Scientist: A glutamate on a strand of this target, flanked by tyrosines and a loop bearing histidine and leucine, faces several binder side chains at once. The target is the bacillithiol system redox-active protein YtxJ, from Chitinophagaceae.

Target sequence: MLNWISLTEIDELIRIKEKSFQKPQVLFKHSTRCGTSSLVLNRLERAKEIPEADFYFVDLIRYRNVSNKIADLFNVYHESPQVLLIKNGKCYYEESHLGIDMHELNDQIALLN

Starting minibinder: DEEARFFRFLLRLADQFERENEEELEAYAKIRHEFFKAKALGDDERYERLREEYKRRKARAFELESEYFAERLEEFFDEDYFQ

Co-folded model of the target and the binder:
Amino acid sequence: MLNWISLTEIDELIRIKEKSFQKPQVLFKHSTRCGTSSLVLNRLERAKEIPEADFYFVDLIRYRNVSNKIADLFNVYHESPQVLLIKNGKCYYEESHLGIDMHELNDQIALLN
Amino acid sequence: DEEARFFRFLLRLADQFERENEEELEAYAKIRHEFFKAKALGDDERYERLREEYKRRKARAFELESEYFAERLEEFFDEDYFQ
Repeated sequence: MLNWISLTEIDELIRIKEKSFQKPQVLFKHSTRCGTSSLVLNRLERAKEIPEADFYFVDLIRYRNVSNKIADLFNVYHESPQVLLIKNGKCYYEESHLGIDMHELNDQIALLN
Repeated sequence: DEEARFFRFLLRLADQFERENEEELEAYAKIRHEFFKAKALGDDERYERLREEYKRRKARAFELESEYFAERLEEFFDEDYFQ
């Protein structure tokens, strides 16, 4: 089962960027008002193989400022739901909507060694 | 309850969508994988070559998803209205 780290403060993004030089950081942006977003969350939580990474959960309804900062800091167009893979201070992979898939995330993390 | 029933409907709908559009979604998944692999390996030439196909297939996959869910969500609520 995934251990989600709630991401609620902009200052945490700087630490996440720094941590990404040692270990992949995965940001998941979730809207509690979106059925598709809940579906994707369910699929991620049921995944049998979880990659070696820190997983962060962003509540888009409550923490819009954090979501906006993610887009600015990593140069990624905002979508909901959305997953971002951060390594070495940069976003190397992102996906949105029903395309979000733990197997592909595992593959992309493996490429970054 | 009604929330649980709706969520199970969404799960079934997603499975159906993916089965009915398997070829297009598989094509998208392959291009997406290669596109981001090129980025991860620093293969700038391949990254740029795949960019337009990646964007096109991503847009198409999402268009298919949006249309599929929108139509069938209306049907779900219409059935509740008449029952």

Colleague: That glutamate is the target's E95, and two binder helices lie across its neighborhood. All structures and binding outcomes here are computed, not measured.

Scientist: On the binder's second helix, F62 rests against target H97. What does F62Y do?

Colleague: It is predicted to be beneficial and is carried forward. Y62 keeps that contact, adds one with target S96, and hydrogen bonds to target E95 and the S96 backbone. The added hydroxyl probably suits this polar strand edge.

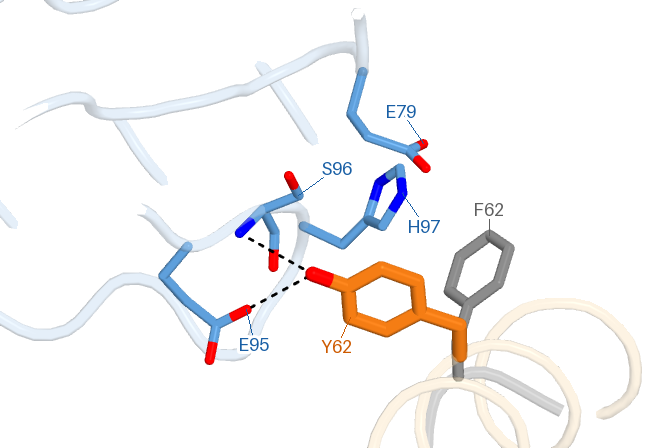
F62Y near target E95, S96 and H97, with the old side chain gray, the new one orange and target residues blue. Only one of the repeated predictions is pictured each time, with dashes for its possible hydrogen bonds; only those that persist from model to model count as bonds in the text.

Scientist: Binder E65, on the same helix, touches target L98 and hydrogen bonds to its backbone. What about E65D?

Colleague: It is expected to hurt badly. D65 retains both interactions, but binder R32 loses its bond to the target G99 backbone, and binder H33 no longer nestles against target E104. Perhaps the shorter side chain reaches only by shifting the binder.

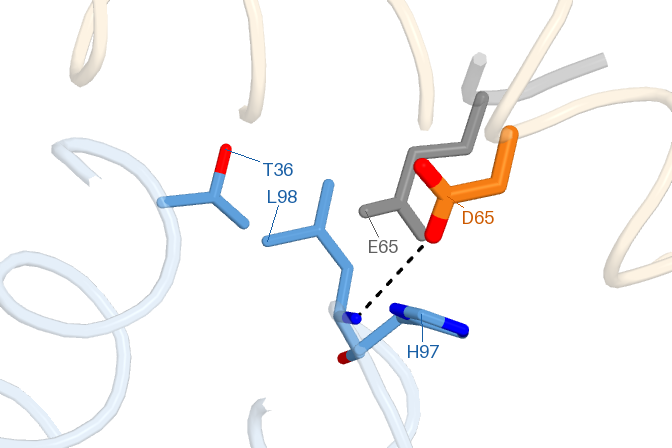
E65D beside target T36, H97 and L98.

Scientist: On the first helix, L10 meets target G35, A14 meets target L39 and L98, and Y28 hydrogen bonds to target E95. And L10I/A14S/Y28Q?

Colleague: That variant is a far poorer predicted binder, with no reliable placement on the target. Serine between leucines or the lost tyrosine ring could be responsible, but the edits cannot be separated.

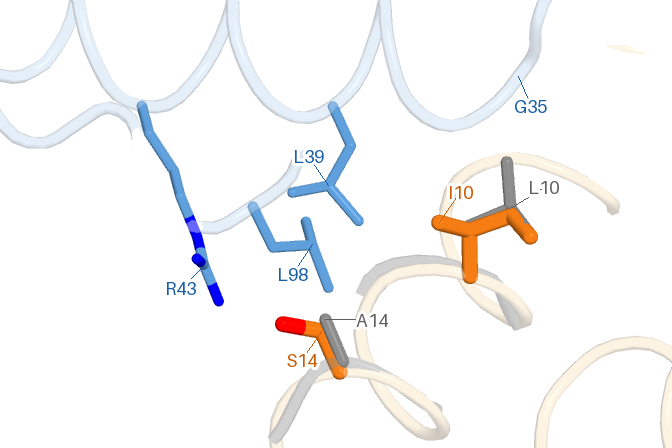
L10I and A14S overlaid on the earlier design's pose, near target G35, L39 and L98.

Scientist: Next is R32Q/Y62H/F76Y. Binder R32 lies against target Y93, forms a salt bridge with E95 and bonds to the G99 backbone. Y62 has its two hydrogen bonds, and F76 has no lasting contact.

Colleague: The combination is computed to be unfavorable. Q32 hydrogen bonds to target E95 and the E94 backbone but lacks the charge, while H62 keeps only target H97 and Y76 stays free. Those losses may outweigh new bonds from binder Y54 and K58 to target E94 and E79, respectively.

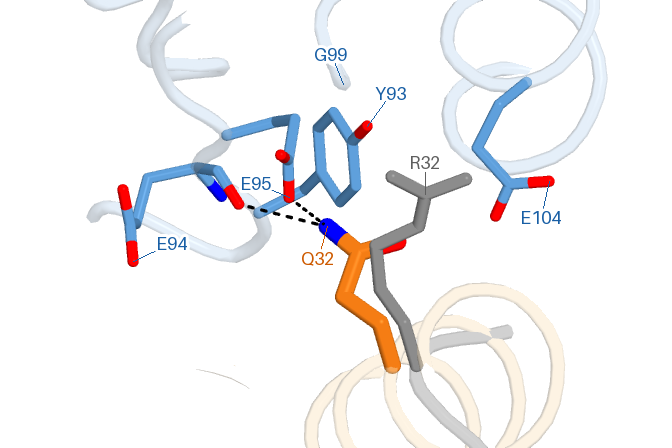
R32Q among target Y93, E94, E95 and G99.

Scientist: What of F36Y/Y62L/E65K? Binder F36 sits against target Y93, while Y62 and E65 hold the target's stretch from E95 to L98.

Colleague: It is predicted to be severely damaging, and the docking becomes uncertain. Removing the hydroxyl at 62 and reversing the charge at 65 plausibly loosen that hold, though no single edit can be blamed.

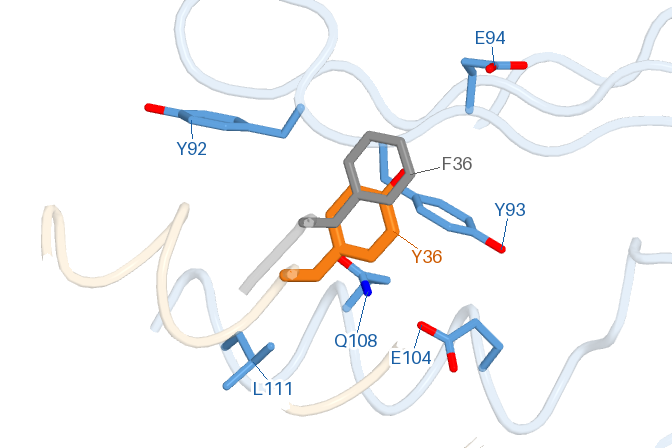
F36Y near target Y92, Y93 and E94.

Scientist: In F6Y/L11I/K58R, binder F6 has no regular partner, L11 touches target L39, and K58 forms a salt bridge with target E94. How does it fare?

Colleague: This is a better predicted binder and becomes the best design so far. R58 keeps the salt bridge, Y6 grazes target G35, I11 only brushes target L39, and binder A14 loses L39. Arginine may pair better with the carboxylate, but the contacts show no clear source for the gain.

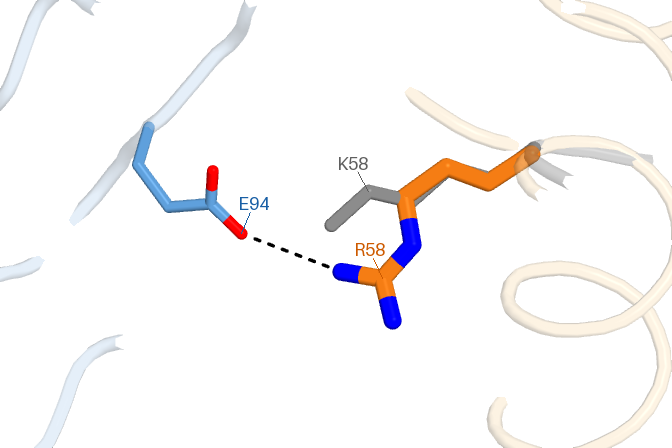
K58R beside target E94.

Scientist: Binder D80 is in a loop, with no stable target contact. Does D80N matter?

Colleague: It is predicted to be neutral and is not kept. N80 also stays clear of the target, which probably explains the indifference.

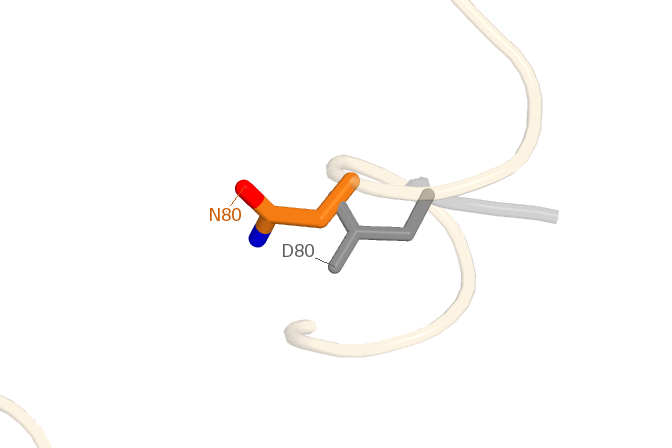
D80N, with no target residue near enough to draw.

Scientist: Binder E18 pairs with target R43, F36 touches target Y93 and E94, and E65 lies along target H97 and L98. What happens with E18M/F36E/E65Y?

Colleague: It is computed to be strongly unfavorable, leaving no trustworthy pose. It removes a salt bridge, puts an acid near target E94 and replaces a backbone-binding glutamate; any of these might contribute.

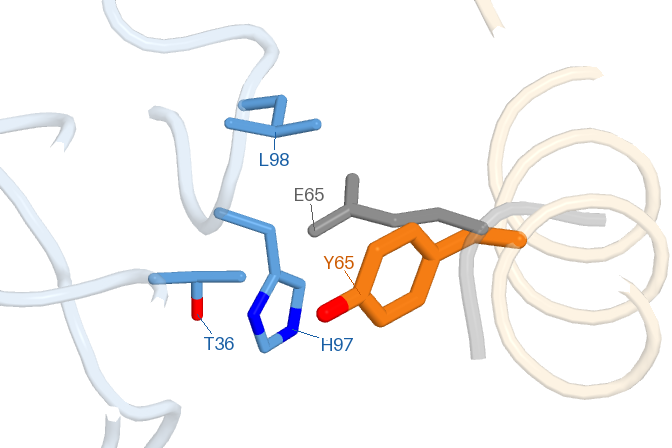
E65Y overlaid on the earlier design's pose, near target T36, H97 and L98.

Scientist: On the first helix, K37 leans on target L111. And K37F?

Colleague: That edit is expected to hurt. Yet F37 touches target D107, Q108 and L111, and binder A40 and L41 reach L111 too. The added contacts do not explain the result, though lysine may be better company for the acidic D107.

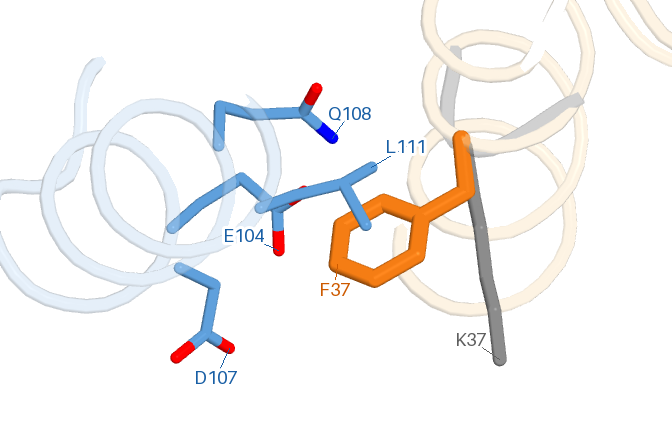
K37F near target D107, Q108 and L111.

Scientist: R49E/Y54F/K55L changes the second helix, where Y54 just brushes target E94 and the other two have no steady partner. What is the outcome?

Colleague: It is predicted to be advantageous, giving a new best design so far. None of the new residues holds the target, but binder R58 gains a salt bridge with target E95 and a bond to the E94 backbone. Together the edits may help that arginine settle.

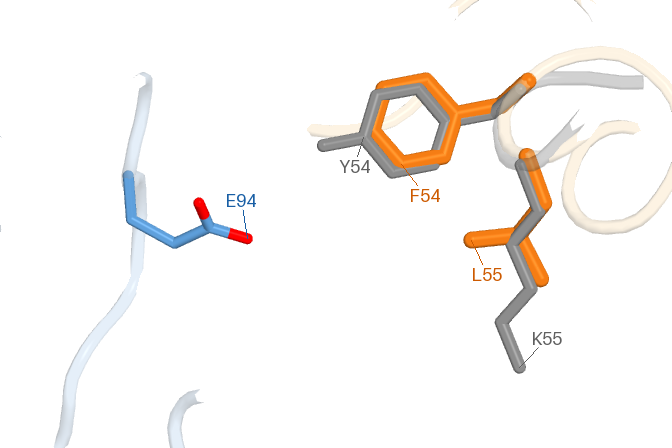
Y54F and K55L near target E94.

Scientist: Binder F7 covers target S38, L39 and N42, with F36 and Y62 on the target's strand as before. What about F7Y/F36L/Y62P?

Colleague: It is predicted to be highly deleterious, with no dependable binding arrangement. Proline removes the tyrosine's hydrogen bonds and tends to disrupt helices, making it a suspect, although the other edits also alter contact residues.

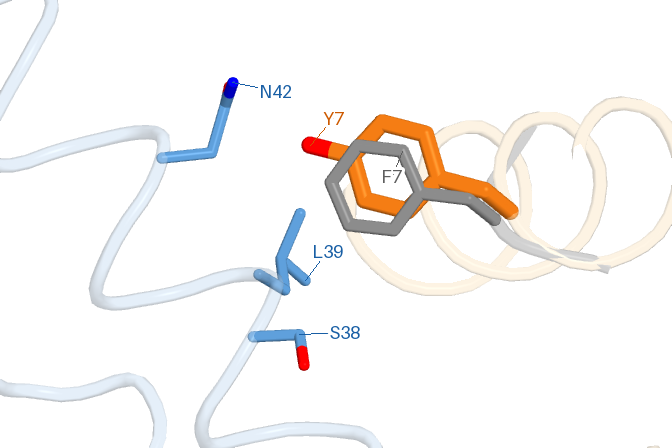
F7Y overlaid on the earlier design's pose, near target S38, L39 and N42.

Scientist: And F76Y alone, at that second-helix position without a target partner?

Colleague: It is predicted to be tolerated, without gain, so F76 stays. Y76 finds no partner either, suggesting that this edit did not drive the earlier R32Q/Y62H/F76Y setback.

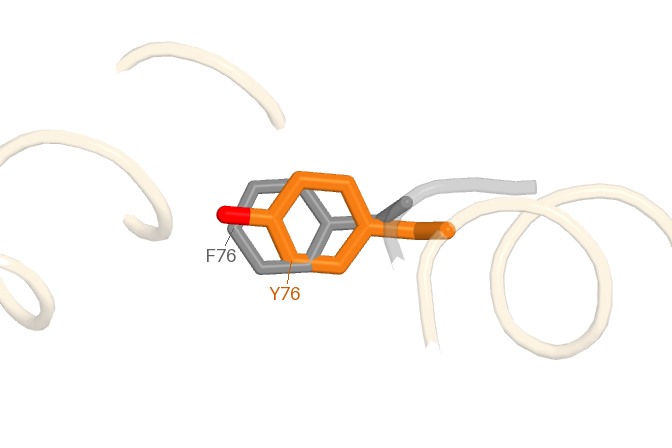
F76Y, with no target residue close enough to show.

Scientist: D78R reverses a charge in the binder's loop, where D78 makes no persistent target contact. Any effect?

Colleague: It is computed to make little difference and is left behind. R78 is probably too remote from the target's charges to matter.

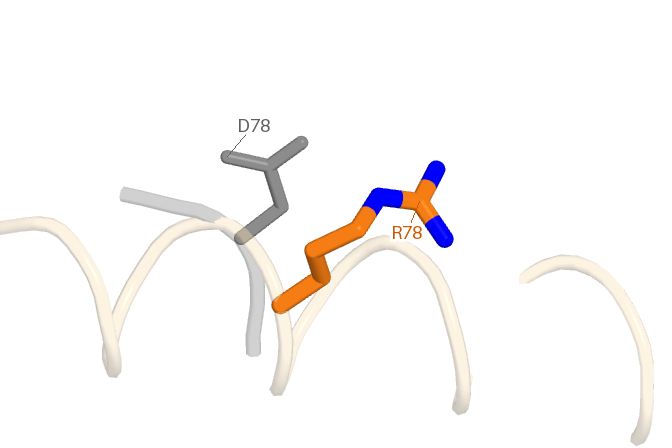
D78R, with no target residue within drawing range.

Scientist: Binder I11 now rests on target L39. How does I11M compare?

Colleague: It is predicted to be neutral, and isoleucine remains. M11 meets the same leucine, so this spot seems to accept different hydrophobic shapes.

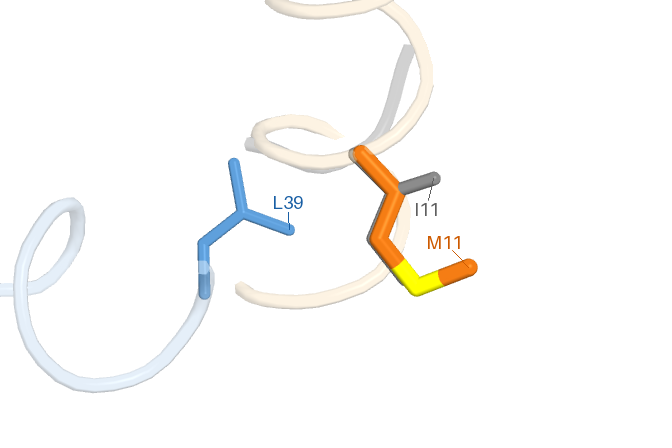
I11M beside target L39.

Scientist: R32K keeps the positive charge where binder R32 engages target Y93, E95 and G99. What follows?

Colleague: The variant is a poorer predicted binder. K32 forms salt bridges with target E95 and E104 but gives up Y93 and G99. Binder H33 loses target E104 and D107, although binder Y62 gains contacts with target E79 and S96. Arginine's broad, flat tip probably combines packing and hydrogen bonding in a way that neither lysine nor glutamine matches.

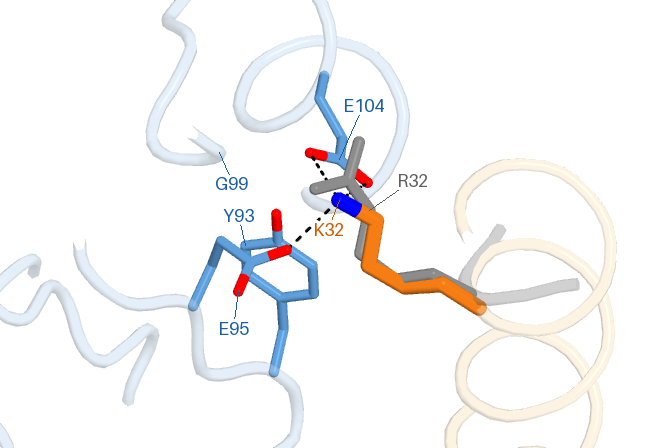
R32K among target Y93, E95, G99 and E104.

Scientist: R32L/R58Y/E65T replaces both binder arginines that pair with target E95, along with the glutamate bonded to target L98. How does that go?

Colleague: It is expected to hurt greatly, and no convincing complex emerges. Losing both positive charges opposite an acidic strand is a likely cause, though shortening residue 65 could also contribute.

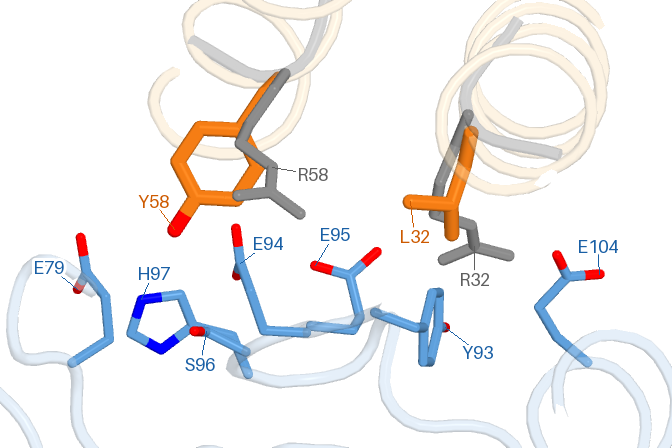
R32L and R58Y overlaid on the earlier design's pose, near target Y93, E94 and E95.

Scientist: Which design comes out best overall?

Colleague: The one combining F62Y, F6Y/L11I/K58R and R49E/Y54F/K55L. It is a far better predicted binder than the start, with a confidently modelled interface.

Final sequence: DEEARYFRFLIRLADQFERENEEELEAYAKIRHEFFKAKALGDDERYEELREEFLRRRARAYELESEYFAERLEEFFDEDYFQ

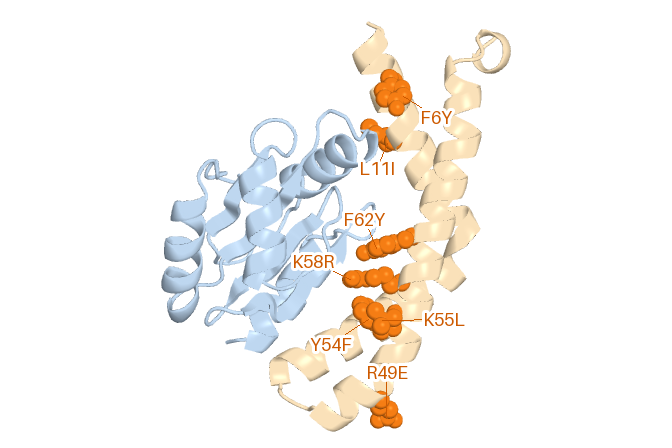
The final complex, with the target pale blue, the binder pale orange and side chains that differ from the start as orange spheres.

Scientist: So what does this target want from a binder?

Colleague: The predictions favor surrounding the target's acidic E94 and E95 with hydrogen bond donors: binder arginines at 32 and 58 and tyrosines at 28 and 62. They favor glutamate at binder 65 for the target L98 backbone and lysine over phenylalanine at binder 37. Single edits support the choices at 32, 37, 62 and 65; the rest lean on contacts and grouped edits.

The modelled interface also uses hydrophobic binder residues 7, 10, 11, 14, 17 and 69 against the target's G35, L39 and L98 patch, and binder F36 against target Y93. Binder acids at 15 and 18 meet target R43, and binder H33 meets target E104.

The predictions argue against shortening 65, replacing arginine at 32 even with lysine, or changing several anchoring residues together. The edits at binder 76, 78 and 80 offer no predicted gain.